Point mutations in a nanobody designed against a flavodoxin-like protein

The target is a flavodoxin-like domain-containing protein from Bacillota, with the sequence: MKIEILYTKKSKHIKPVAEAMARWVKTYAKSIDDFDDCNCIDLLIIGFDDSIWKDSQLENFIKHLNRHKVRNLALFNAFYINDHKMQNMIKLCQETDLPLMREQYSFKLTFKQLKEIDQNVIDGARLYVEDMVNLVRDYY

The starting binder is a 116-residue nanobody (VHH), with the sequence: QLQLVESGGGLVQAGGSLRLSCTASGSSRFMGWFRQGPGKEREFVAVIRVTTGFTYYVDSVKGRFTISRDNAKNTLYLQMNSLKSEDTAVYYCAANDNYNLNGSYWGKGTRVTVSS

Predicted starting complex, target first:
């Protein structure tokens, strides 16, 4: 099974969470800038935060994904107030006819978490990536 | 809404075993256990995905604790083996419909004390 875990660089708090997922499934997290789409991917996981600034890099990346090279797409994000950005990304994936998995992982950042992400968020991320891997494996 | 009742806590010697139970009035996508040791924040221990039986454990209890569920009785178990003094805590049964381990429905807890 080929798993790729990506994060957006503007998403300061998502990188440690993406790295924790990657270590759990014995791979490396990358920025979407470093993504090489030459190979087919069984599970592509993309993390972003819910910043107030428009993330055209993420939207352009999603729009240009080759649906025939990505078998399953999963999304996770950190939000501060609401999950509107996640809902917009779900809509974009649907409009682009991408193979978006049914489950997403969204977590709220609190004031304390701006310094250090809570272990419960990291444990939730590990649960999410393991669950997505099992769903993809069982689909075979 | 969802009611969770823990039982089975008690005093046990280090190296010993204890089995916790949790009866639930319904189910969620995930059911699990958290614990809060003296002067510590509540921490995740173990979770099971109800429909598939998939389990996940915090590293400190892997190989020593086993989470399981009796679907017919709607009862969740935590088998705790090779107990250590650092396992001393109030153990909470929890239910979640998502991966946010902070937003669980919680029981009142059952106390486990591990003596040396």

The site centres on a helical stretch of the target from N120 to L135, beside the strand Y105 to F107 and the loop residue E103. It combines the nonpolar surfaces of Y105, L127 and Y128 with the acidic E103, D123, E130 and D131 and the basic R126. Numbering is sequential along each chain and follows no antibody scheme. All structures and outcomes described here are computed predictions, and none is an experimental measurement.

In step 1, the binder mutation Y99N makes predicted recognition of the target far poorer than in the starting design. Binder Y99, in the third hypervariable loop, lies against target Y105, L127, Y128 and D131 and forms a hydrogen bond to D131. With asparagine, the nanobody has no reliable placement. A small amide probably cannot cover the surface that the ring occupies.

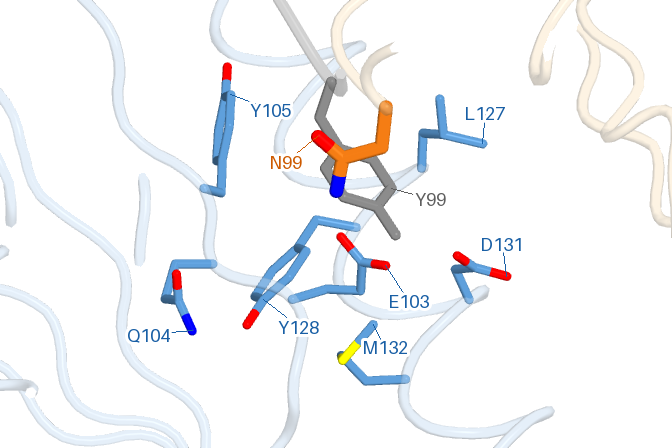
Y99N is overlaid on the earlier pose, with the old side chain in gray, the new one in orange and target residues, including Y105, L127, Y128 and D131, in blue. Dashes in these pictures mark polar contacts in a single prediction; the text counts only contacts that most of the models share.

Step 2, Y99R, sends predicted affinity sharply down. Arginine could in principle pair with target D131, but no dependable binding mode emerges. This suggests that a complementary charge is no substitute for a ring fitted against target Y105, L127 and Y128.

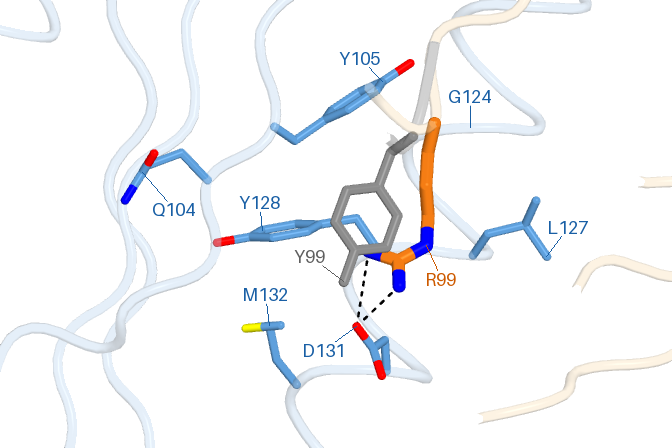
Y99R is shown with target Y105, L127, Y128 and D131.

In step 3, the computed affinity of Y56Q comes out about even with the best design so far. Binder Y56 rests on target W24 and R126. Glutamine gives up W24, contacts R126, L127 and E130, and hydrogen-bonds to E130 and the R126 backbone. Target R126 also gains a hydrogen bond with the backbone of binder Y57 and a salt bridge with binder D59, although the like charge of binder K62 comes close. Gains and losses appear to cancel, and the mutation is not kept.

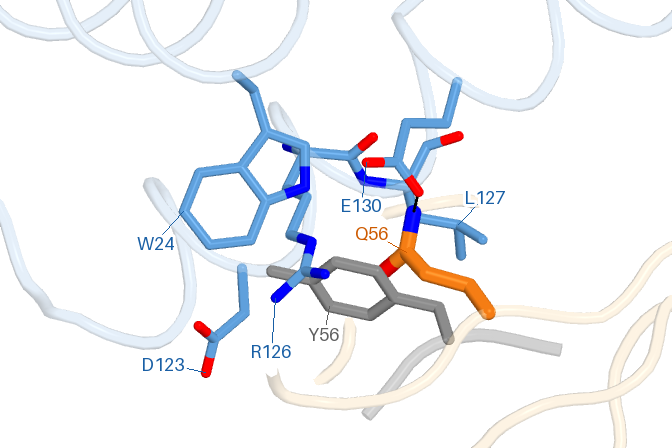
Y56Q is shown with target W24, R126, L127 and E130.

The F30I variant of step 4 shows essentially unchanged predicted binding. Binder F30 touches target L127, whereas isoleucine makes no lasting contact and the nanobody shifts. Binder F44 reaches L127, binder F54 trades target L127 and E130 for L135 and D138, and binder Y56 leaves target W24. The rearrangement may compensate for the missing ring, but F30 is retained.

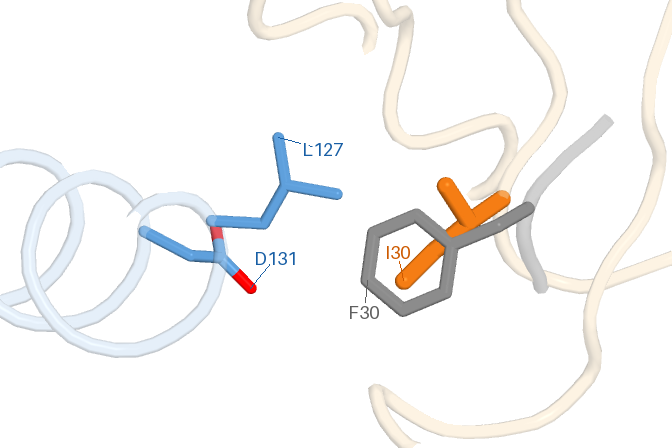
F30I is shown with target L127 and D131.

With Y99V in step 5, modelled recognition is far poorer, and the complex has no well-defined arrangement. Valine is nonpolar but short. It probably cannot span target Y105, L127 and Y128 as tyrosine does, and its side chain cannot hydrogen-bond to D131.

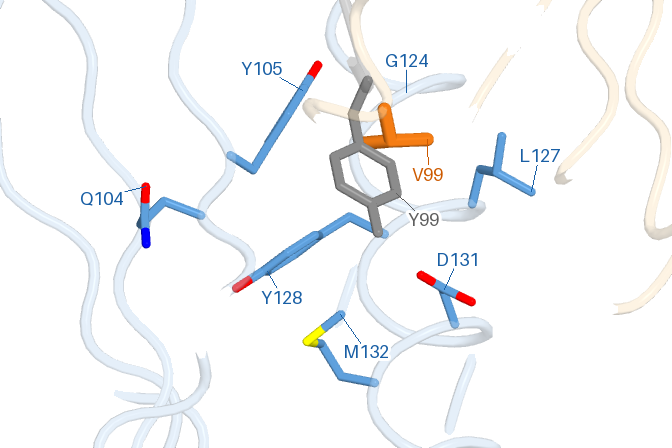
Y99V is shown with target Y105, L127, Y128 and D131.

Step 6, Y99E, brings a large drop in expected affinity. The ring is gone and the nanobody cannot be placed with confidence. Glutamate would also put a negative charge near target D131 and E103, so repulsion plausibly adds to the loss of packing.

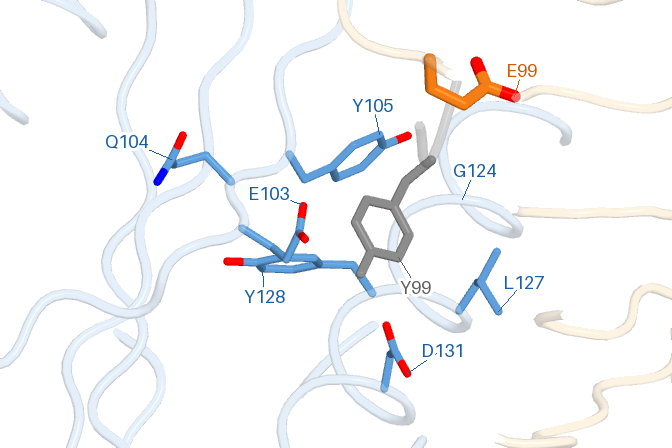
Y99E is overlaid on the earlier pose, with target E103, Y105, Y128 and D131.

In step 7, R49Y comes out behind the best design so far in predicted affinity. Binder R49 lies against target D131 and forms a salt bridge with it. Tyrosine keeps the bulk but lacks the charge, and the variant has no settled position on the target. The lost ion pair is the likely cost.

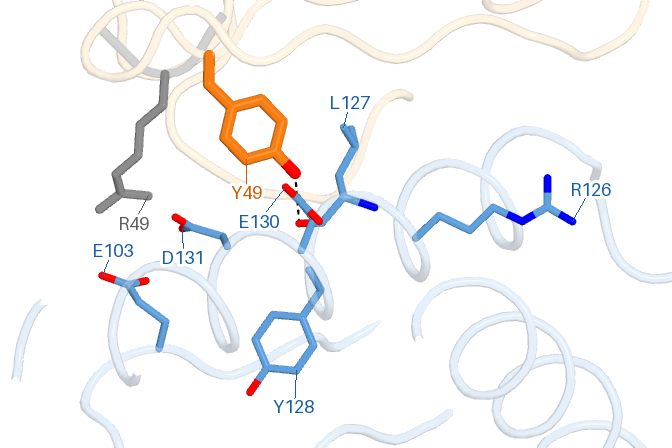
R49Y is shown with target E103, L127, E130 and D131.

The Y99K variant of step 8 shows greatly reduced binding in the prediction, with no trustworthy pose. As with arginine, a flexible, positively charged chain seems unable to replace the ring contacts with target Y105, L127 and Y128, despite the acidic residues nearby.

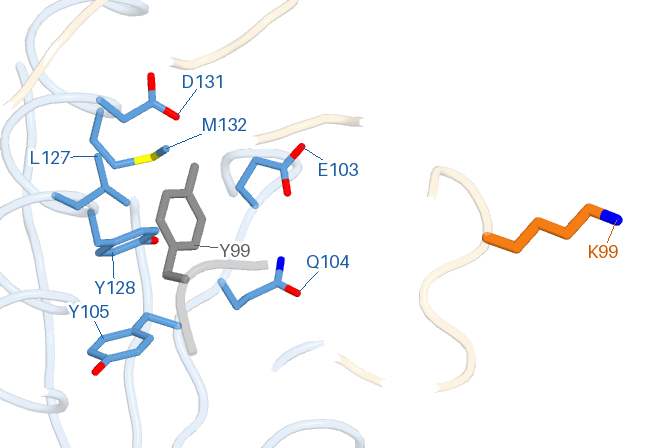
Y99K is overlaid on the earlier pose, with target Y105, L127, Y128 and D131.

In step 9, Y56E makes computed recognition far poorer. The tyrosine contacts with target W24 and R126 give way to an uncertain placement. Glutamine, of nearly the same shape, is tolerated here, which points to charge as the cause. Where the amide hydrogen-bonds to target E130 and the R126 backbone, a carboxylate would probably be repelled by E130.

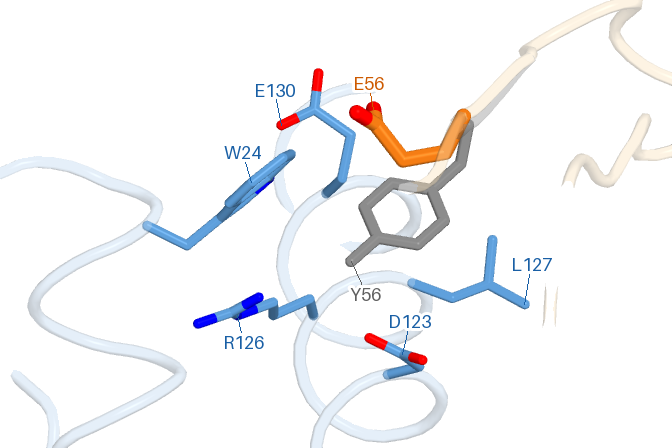
Y56E is overlaid on the earlier pose, with target W24, R126 and E130.

Step 10, Y99H, sends predicted affinity sharply up, and the variant replaces the starting sequence as the best design so far. Histidine preserves the contacts with target Y105, L127 and Y128 and the hydrogen bond to D131. It also touches E103 and no longer presses on D131, which binder F54 now contacts. A plausible reading is that the smaller ring supplies both a flat face and a hydrogen-bonding group while fitting more comfortably beside D131.

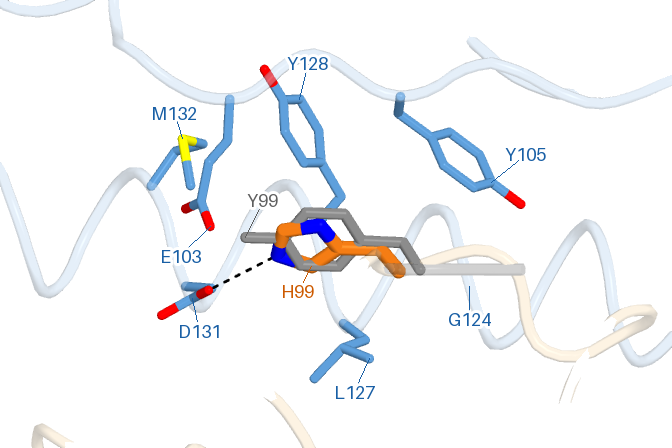
Y99H is shown with target E103, Y105, L127, Y128 and D131.

In step 11, R29T comes out ahead of the Y99H design in modelled affinity and is carried forward. Binder R29 lies against target E103 and forms a salt bridge with it, whereas threonine only grazes that residue. Elsewhere, binder E41 approaches the like charge of target D118. These contacts do not explain the gain, but they indicate that this salt bridge is dispensable.

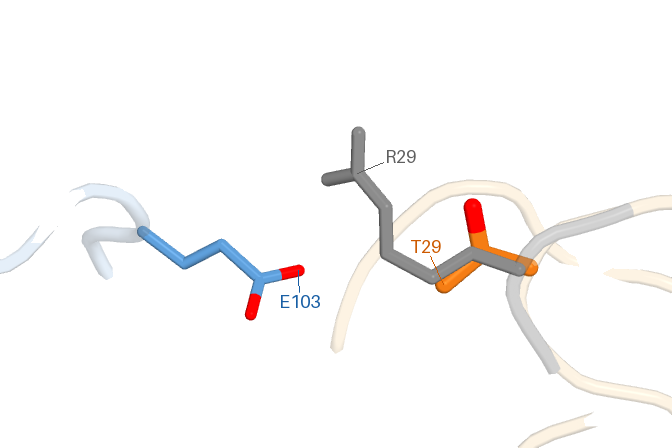
R29T is shown with target E103.

The N102H variant of step 12 shows reduced predicted binding relative to R29T/Y99H. Binder N102 hydrogen-bonds to target D118 and N120, while histidine finds no stable partner. Binder F44 also loses its contact with target D123. The compact amide probably suits this polar spot better than a ring, and the separation of binder E41 from target D118 evidently does not make up the difference.

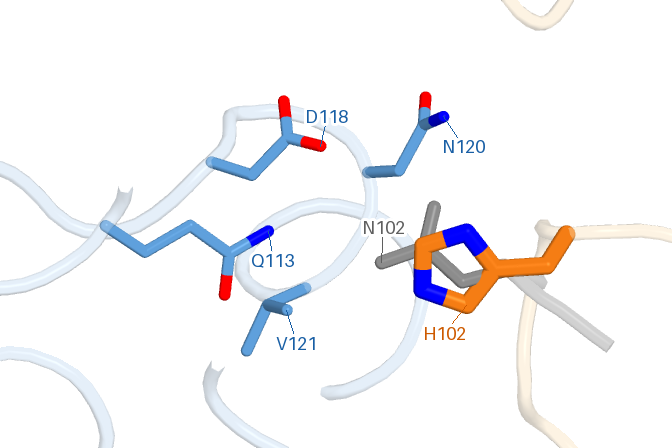
N102H is shown with target D118, N120 and V121.

With Y56L in step 13, predicted recognition is better, and R29T/Y56L/Y99H becomes the best design so far. In the preceding design, binder Y56 contacts target W24, R126, L127 and E130, of which leucine keeps only R126 and L127. Binder D59 gains a salt bridge to R126, while target D118 loses both its unfavorable neighbor, binder E41, and its hydrogen bond with binder N102. A smaller nonpolar side chain may seat the helix better. The new salt bridge is unlikely to be the whole reason, since it also appears with Y56Q, which brings no gain.

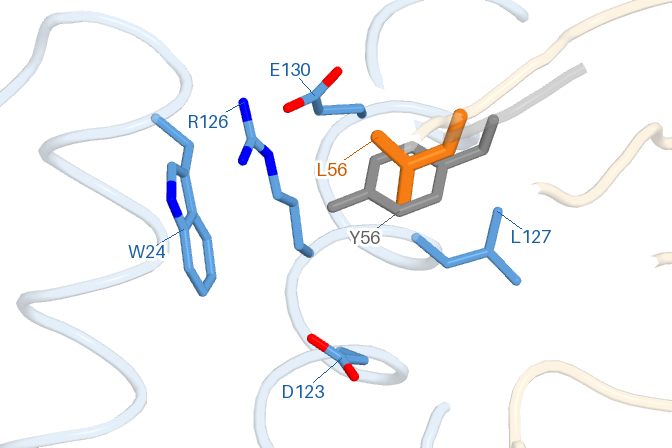
Y56L is shown with target W24, R126, L127 and E130.

Step 14, H99Y, restores the starting residue and lowers expected affinity. Tyrosine makes all the contacts of histidine, including that with target E103, and additionally presses on D131, while binder F54 loses target L127. Touching E103 therefore cannot by itself account for the advantage of histidine. Crowding by the larger ring is a more consistent interpretation.

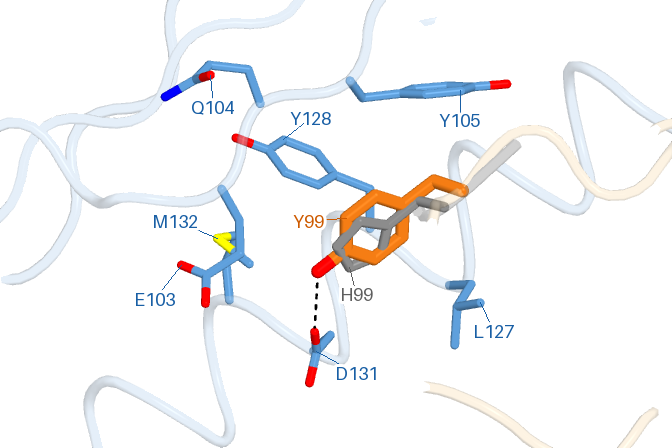
H99Y is shown with target E103, Y105, L127, Y128 and D131.

In step 15, the computed affinity of H99L falls far behind that of the best design so far. Histidine sits among target E103, Y105, L127 and Y128, but the leucine variant yields no convincing complex. Leucine has neither a flat ring nor a hydrogen-bonding group for D131, so nonpolar bulk alone appears insufficient.

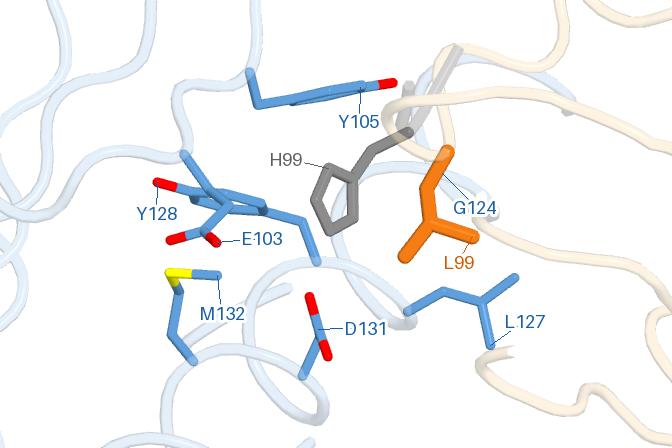
H99L is shown with target E103, Y105, L127, Y128 and D131.

The V47W variant of step 16 shows reduced modelled binding and is not kept. Binder V47, in the framework, touches target L127, and tryptophan extends to D131 as well. Binder L56 gains target E130 and binder L101 gains target N120, but binder F30 and F54 both lose L127, and binder F44 moves from D123 to L127. The large indole probably disturbs the side chains that share L127, outweighing its added contacts.

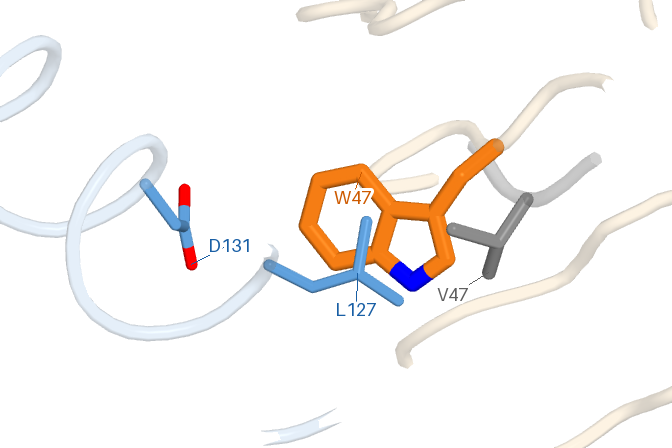
V47W is shown with target L127 and D131.

The best design overall is R29T/Y56L/Y99H, which has a confidently modelled interface and is predicted to bind far better than the starting nanobody. Its sequence is: QLQLVESGGGLVQAGGSLRLSCTASGSSTFMGWFRQGPGKEREFVAVIRVTTGFTLYVDSVKGRFTISRDNAKNTLYLQMNSLKSEDTAVYYCAANDNHNLNGSYWGKGTRVTVSS

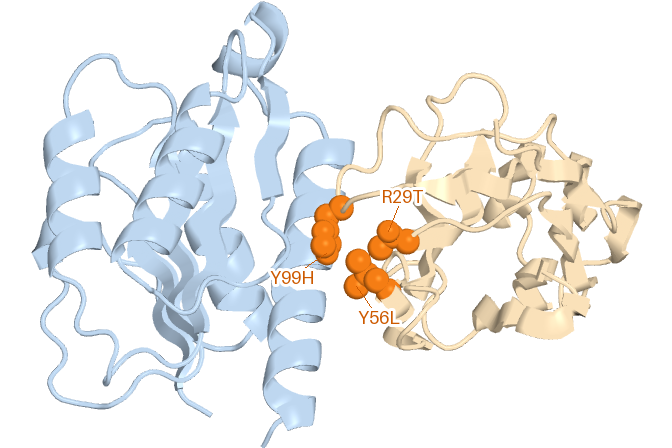
The whole final complex is shown with the target in pale blue, the binder in pale orange and the R29T/Y56L/Y99H side chains as orange spheres.

The predictions favor a binder that surrounds target L127 with fitted side chains and supplies polar partners for target D131. Binder F30, V47, F54, L56, H99 and L101 all meet L127, with F54 extending along the helix to N134, and F44 and L101 covering D123. Binder position 99 is the most demanding of those tested and favors a flat ring that can hydrogen-bond to D131, with histidine ahead of tyrosine. Position 49 favors arginine, which bridges target D131 and E103 in the final design, and position 56 favors an uncharged residue, leucine being the best tried. Binder D59 pairs with target R126, and binder N100 hydrogen-bonds to the backbone of target S106. Threonine is preferred to arginine at binder position 29 and asparagine to histidine at 102, while position 30 tolerates isoleucine. The predictions disfavor side chains without a ring at 99, a negative charge at 56, loss of the positive charge at 49 and a bulky residue at 47.